The starting design is a largely helical, 94-residue minibinder that lays its N-terminal segment along a strand of the target, GTP-dependent dephospho-CoA kinase, and its first helix against a neighbouring loop.

Target: MLVLPEELREKLKKPFGKVYKTLPDIDGDIVTVGDIVTKTAIENNIIPKLSIFDLKTRRNIPVKINHVFKKVIKVKNPPGCISDEAIESIKYLSTINDRNIALLVDGEEDLLALIVIKYFPIGTYVLYGQPDEGIVVLKINKKLKQEIEEILKQFKKI

Starting design: QSIRIYEFTEDETLFFNAYQIYESSEDDEELAEAIEENFDDDELRDIAEALEDDEGLDYMYRFLSENFGVDDDEARALADVLYDYFLERRRRRQ

Computed backbone of the complex, before any changes:
């Protein structure tokens, strides 16, 4: 299990891509991280390859997404952590051709975007929420993967 | 402790998808449209067959409760709705 050290929190507040108030045209495979971003993509007639979202909102209200997924995987991921089962699941999902997959997170999903960038192919788009600013859209590239590896090395391994 | 990937079975995926559609629909008309658009006859038959006996009902209740905190009253409401749509669709085909 990887644990986020307090000193990294400010670095991770910086978006890894451009922030949009409305989704741009995206040509390619998409991974969404968060229920709001997933709903936004679906409402714009975009079906992600992978949608990663928690089971409940911040106020413990069940997450509701009006969409039918082809496959569903569930993982536990404690707050401020990247669990081994989340890593193994995202690694597995990066190797298959299926799309329209939900990865349901019991816990918090925010840090899992780092694992998506690590394992998903170059050219994949990752979408996640930037609080009070909009949706971050990034396209995975070699430089970004190298940056993420350096960040992950700073996590505490338990 | 060994880490296992928990992938939903086909039935569990159907129960999850049905629950999400049910919870996301604001009224009966919206629910009916969503079910019609998202489930084919084979899927509705599979759900109805799973729900016709106590073992199937108990399995669905445990699945929804353990994974999503759905109580038995909510699970029964969902089961009744899905079964009614299966009967309605089968009647139209006869």
């Amino acid at each position: 299990m990887l644990v986020l050290p307090e000193e990294l929190r400010e670095k991770l507040k910086k978006p890894f891509g451009k922030v949009y108030k409305t989704l741009p045209d995206i040509d390619g495979d998409i991974v969404t991280v968060g229920d709001i971003v997933t709903k936004t993509a679906i409402e714009n007639n975009i079906i992600p390859k992978l949608s990663i979202f928690d089971l409940k909102t911040r106020r413990n209200i069940p997450v509701k997404i009006n969409h039918v997924f082809k496959k569903v995987i569930k993982v536990k991921n404690p707050p401020g952590c990247i669990s081994d089962e989340a890593i193994e699941s995202i690694k597995y999902l990066s190797t298959i051709n299926d799309r329209n997959i939900a990865l349901l997170v019991d816990g918090e999903e925010d840090l899992l975007a780092l694992i998506v960038i690590k394992y998903f192919p170059i050219g994949t788009y990752v979408l996640y929420g930037q609080p009070d600013e909009g949706i971050v859209v990034l396209k995975i590239n070699k430089k970004l993967k190298q940056e993420i590896e350096e960040i992950l090395k700073q996590f505490k391994k338990i | 402790q060994s880490i296992r990937i928990y992938e939903f079975t086909e039935d569990e995926t159907l129960f999850f998808n049905a629950y999400q559609i049910y919870e996301s629909s604001e009224d009966d008309e919206e629910l009916a449209e969503a079910i019609e658009e998202n489930f084919d006859d084979d899927e509705l038959r599979d759900i109805a067959e799973a729900l016709e006996d106590d073992e199937g009902l108990d399995y669905m209740y445990r699945f929804l409760s353990e994974n999503f905190g759905v109580d038995d009253d909510e699970a029964r409401a969902l089961a009744d709705v899905l079964y009614d749509y299966f009967l309605e669709r089968r009647r139209r085909r006869q």

Binder Tyr6 and Phe8 make backbone hydrogen bonds with target Lys74 and Val72. Binder Phe8, Phe16 and Phe68 gather around target Leu104, while binder Asn17 and Gln20 hydrogen-bond to the loop's backbone. All structures and outcomes here are computed at the modelled interface, not measured. Changes are always to the binder, and the starting design begins as the current lead.

The first variant combines phenylalanine 8 to tyrosine, phenylalanine 16 to isoleucine, glutamate 23 to arginine and glutamate 66 to tyrosine, and is probably a far weaker binder. No reliable complex emerges. Both phenylalanines had rested on target Val72 and Leu104, whereas the glutamates were peripheral, so I suspect disturbed hydrophobic packing.

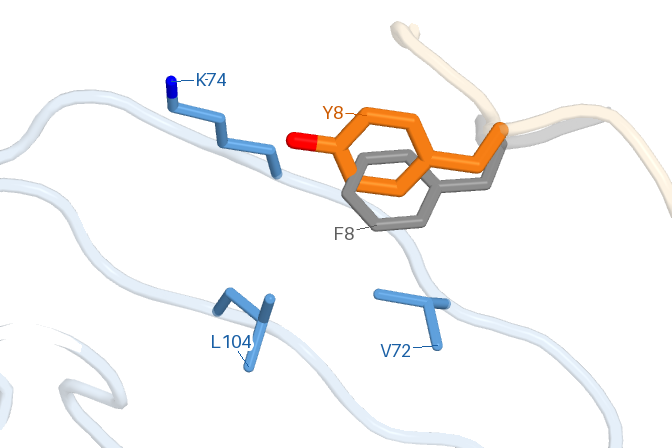
Phenylalanine 8 to tyrosine beside target Val72, Lys74 and Leu104, with the old side chain gray, the new one orange and target residues blue. Here and below, any dashes link polar atoms that lie close in one sampled model; the text goes by what most predictions agree on, which may be fewer bonds.

Glutamate 7 to valine with serine 24 to alanine is predicted to weaken binding. Valine keeps the contact with target Ile73 but gives up the salt bridge to target Lys71, while alanine still meets target Asn66. The lost charge pair may matter in this setting, though it isn't tested alone.

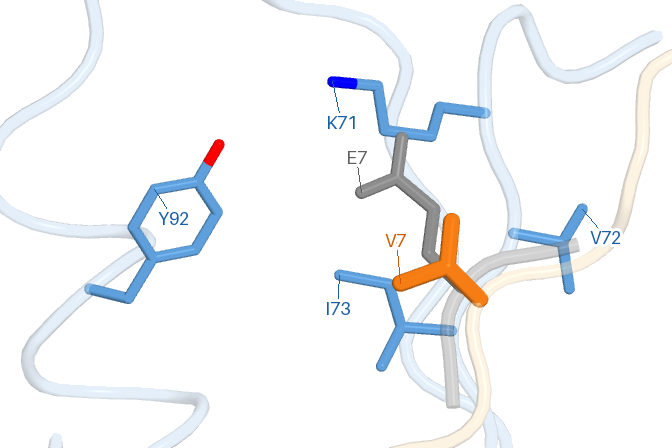
Glutamate 7 to valine near target Lys71 and Ile73.

For asparagine 17 to methionine with isoleucine 21 to glutamate, the model expects binding to fall sharply. It cannot place the binder with confidence. Methionine cannot reproduce asparagine's hydrogen bond to the target Phe69 backbone, and glutamate puts charge where isoleucine lay against target Asn66 and Val68. Either could be responsible.

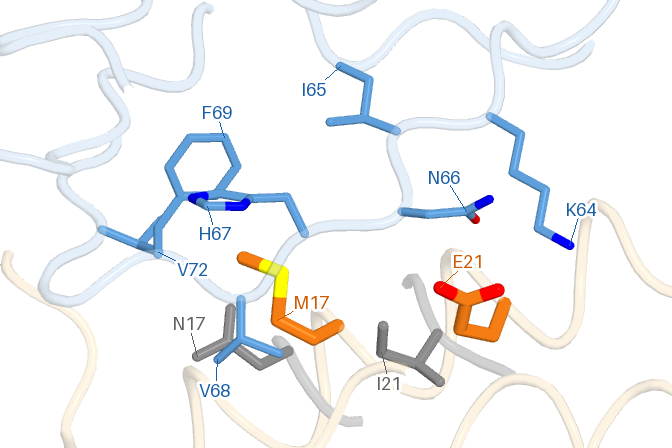
Asparagine 17 to methionine and isoleucine 21 to glutamate along target Asn66, Val68 and Phe69.

With glutamate 7 to lysine and phenylalanine 68 to glutamate, the variant is probably much weaker than the current lead. Lysine reaches target Ile73 and Tyr92 but cannot pair with Lys71. Glutamate abandons the ring's contacts with target Leu55 and Leu104, plausibly because a carboxylate suits that greasy surface poorly.

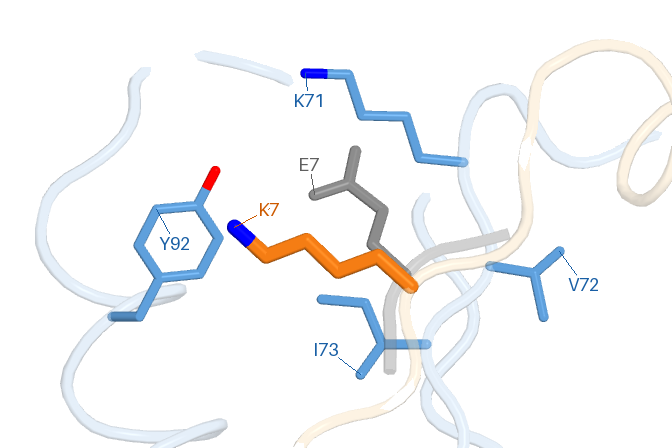
Glutamate 7 to lysine near target Lys71, Ile73 and Tyr92.

Isoleucine 5 to valine with phenylalanine 16 to alanine is predicted to weaken binding severely. The binder's position becomes uncertain. Ile5 had touched target Ile73, Ser89 and Tyr92, but losing the Phe16 ring from target Phe69, Val72 and Leu104 removes far more hydrophobic surface, making it the likelier cause.

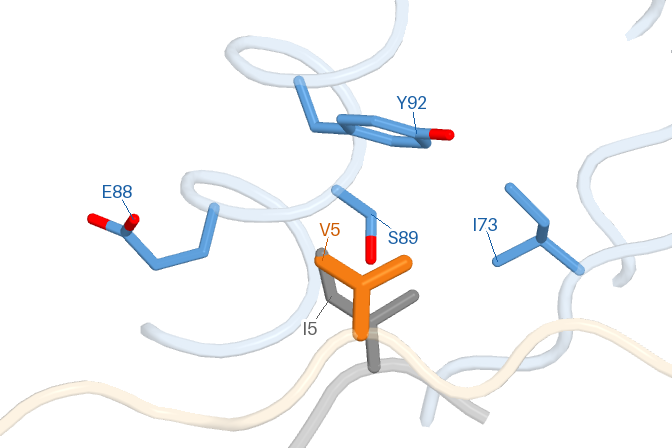
Isoleucine 5 to valine beside target Ile73, Ser89 and Tyr92.

For asparagine 17 to methionine with phenylalanine 68 to tryptophan, the model expects a steep fall in binding. Again there is no trustworthy complex to inspect. Methionine forfeits the hydrogen bond to target Phe69, and tryptophan may be too bulky beside target Leu55 and Leu104.

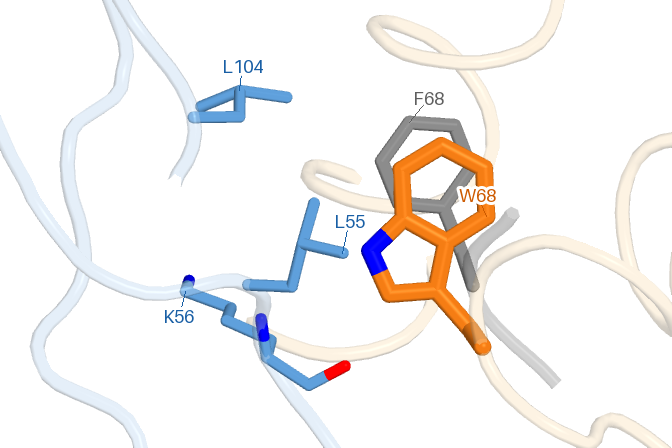
Phenylalanine 68 to tryptophan near target Leu55 and Leu104.

Glutamine 20 to methionine with asparagine 38 to lysine probably gives a stronger binder. Methionine surrenders glutamine's hydrogen bonds to the backbone of target Val63 and Ile65, and only brushes those residues. At position 38, contact shifts from target Val68 to Asn66. A nonpolar side chain may suit position 20, but these contacts don't clearly explain the gain. This becomes the current lead.

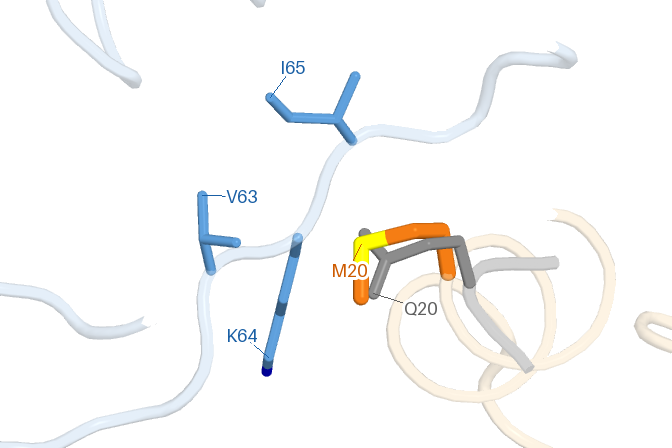
Glutamine 20 to methionine beside target Val63 and Ile65.

Isoleucine 21 to valine with glutamate 23 to threonine is predicted to leave binding about unchanged. Both positions only graze the target loop before and after, which may explain the tolerance. Binder Ser24 gains a hydrogen bond to the target Ile65 backbone without evident benefit, and the current lead stays.

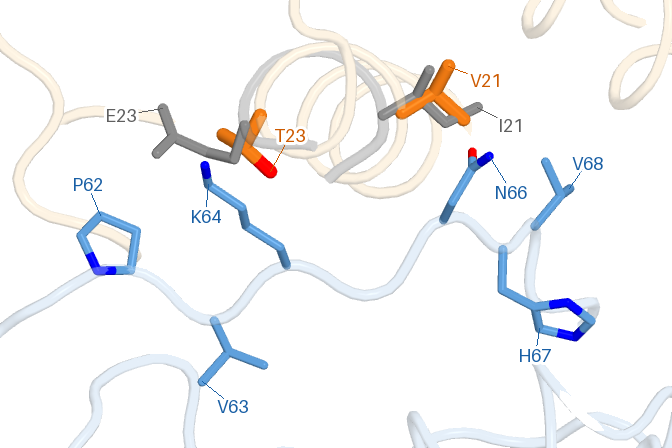
Glutamate 23 to threonine and isoleucine 21 to valine along target Pro62 to Val68.

For isoleucine 3 to asparagine, asparagine 67 to glutamine, phenylalanine 68 to leucine and alanine 75 to isoleucine together, the model expects binding to rise. Asn3 lets go of target Asp84, Glu85 and Glu88, Gln67 preserves the hydrogen bonds to target Lys74, and Ile75 makes no lasting target contact. Leu68 keeps target Leu55 but loses Leu104, while binder Phe16 gains target Phe53 and Leu55. Perhaps the smaller leucine lets that ring settle in, though no change is isolated. All four are carried forward.

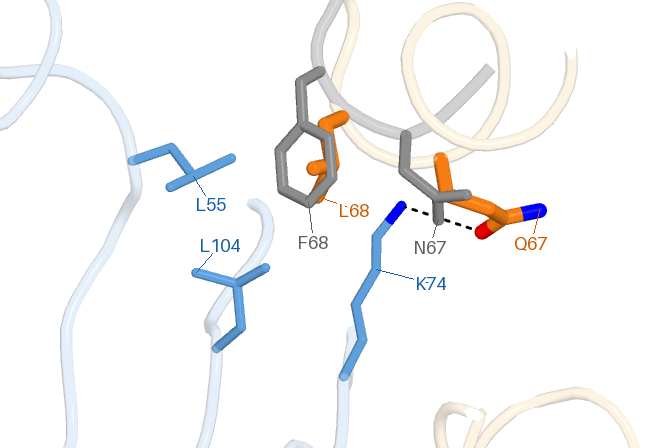
Phenylalanine 68 to leucine and asparagine 67 to glutamine near target Leu55, Lys74 and Leu104.

The variant with arginine 4 to glycine and lysine 38 to glutamine probably binds about as well as the current lead. Glycine gives up arginine's packing against target Glu85, while glutamine turns a glancing contact with target Asn66 into a hydrogen bond. The effects may be small or may cancel, and neither change is kept.

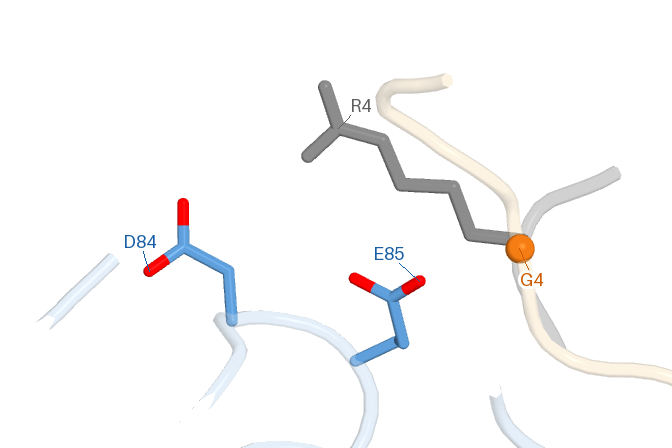
Arginine 4 to glycine near target Asp84 and Glu85.

Alanine 34 to serine with isoleucine 35 to leucine is predicted to strengthen binding. The new hydroxyl hydrogen-bonds to target Asn66, which alanine only skimmed. Binder Ser24 meanwhile trades hydrogen bonds to the loop backbone for contact with target Lys64. Serine 34 offers the readiest explanation, but position 35, without steady target contact either way, could act indirectly. This is now the current lead.

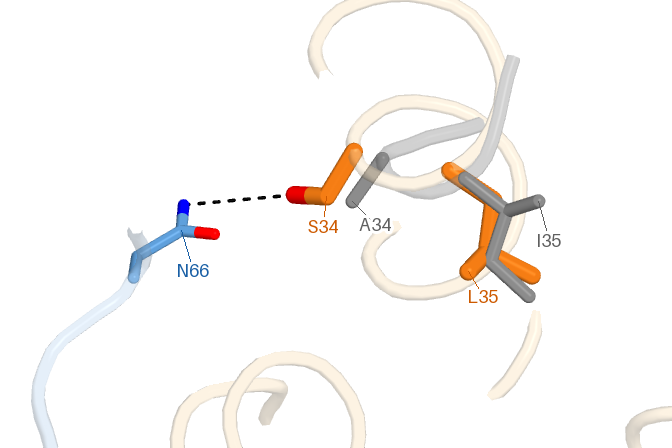
Alanine 34 to serine and isoleucine 35 to leucine, shown with target Asn66.

For isoleucine 21 to leucine with glutamate 66 to arginine, the model expects binding to hold. Leucine adds target Val68 to the existing contacts with Asn66 and His67, but binder Lys38 loses its hydrogen bond to the target Asn66 backbone. Arginine, like glutamate, hardly reaches target Lys74. The current lead stands.

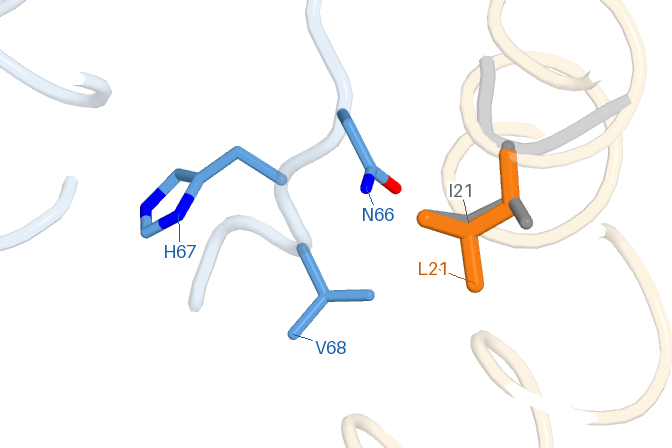
Isoleucine 21 to leucine against target Asn66, His67 and Val68.

Tried on the current lead, glutamate 7 to valine with serine 24 to alanine probably gives an equally good binder. The salt bridge to target Lys71 disappears again, and alanine retains serine's contacts with target Lys64 and Asn66. This pair was unfavorable earlier, so its cost apparently depends on the surrounding interface. It is not adopted.

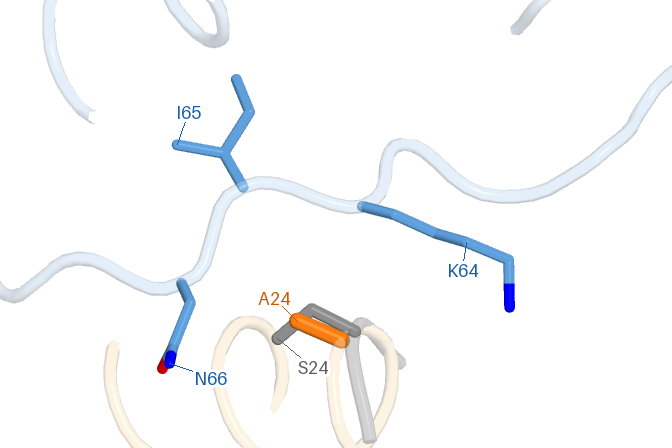
Serine 24 to alanine beside target Lys64 and Asn66.

Glutamate 7 to valine with aspartate 46 to threonine is predicted to make little difference to binding. Valine holds target Ile73 but not Lys71, and neither residue at position 46 engages the target consistently. The salt bridge again looks dispensable in the current lead, which remains in place.

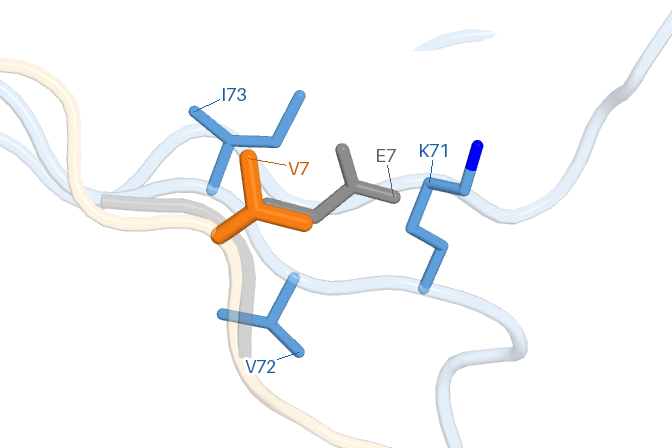
Glutamate 7 to valine alongside target Lys71, Val72 and Ile73.

For asparagine 17 to methionine with glutamate 23 to tryptophan, the model expects binding to drop substantially. Methionine touches target Val68 and Phe69 but loses the backbone hydrogen bond, and tryptophan meets target Ile61 instead of Pro62. Binder Phe16 also loses target Phe69, and binder Met20 loses target Phe53. Every variant carrying Met17 fares badly, suggesting that asparagine anchors the helix, although it is never replaced alone.

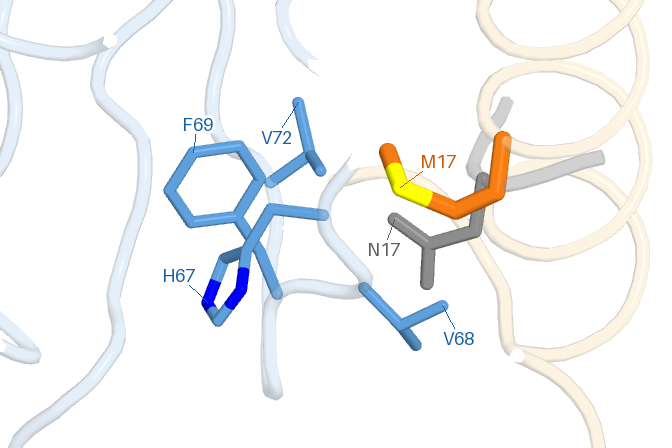
Asparagine 17 to methionine beside target Val68 and Phe69.

The best design is therefore the lead that acquired Ser34 and Leu35, which also carries Asn3, Met20, Lys38, Gln67, Leu68 and Ile75. Its interface is confidently modelled, and it is predicted to bind far better than the start.

Final design: QSNRIYEFTEDETLFFNAYMIYESSEDDEELAESLEEKFDDDELRDIAEALEDDEGLDYMYRFLSEQLGVDDDEIRALADVLYDYFLERRRRRQ

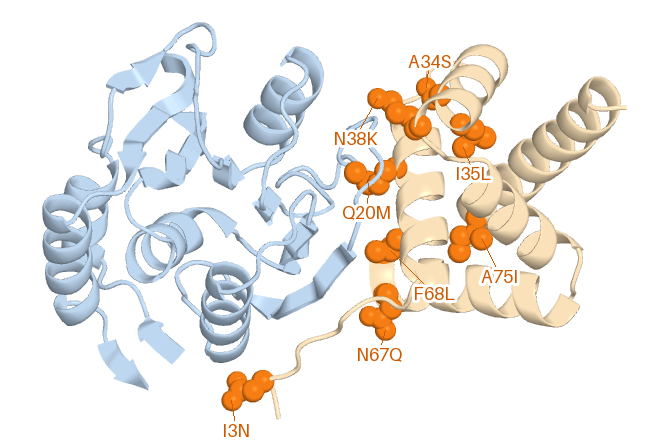
The final complex, with the target pale blue, the binder pale orange and side chains that differ from the start as orange spheres.

The predictions favor a binder that pairs its backbone with target Val72 and Lys74 through positions 6 and 8, and covers the hydrophobic patch of target Phe53, Leu55, Phe69, Val72 and Leu104. That means keeping phenylalanine at binder positions 8 and 16, flanked by methionine at 20 and leucine at 68. Around this patch they favor well-placed hydrogen bonds: binder Asn17 to the target Phe69 backbone, Ser34 and Lys38 to target Asn66, and Gln67 to target Lys74. Binder position 21 accepts isoleucine, valine or leucine, and the Glu7 salt bridge appears optional in the improved design.

The changes to avoid, all inferred from combinations, are a smaller side chain at binder position 16, methionine at 17, glutamate at 21, and glutamate or tryptophan at 68. Tyrosine at 8, lysine at 7 and arginine or tryptophan at 23 also occur only in variants predicted to bind much more weakly, though their companion changes may be to blame.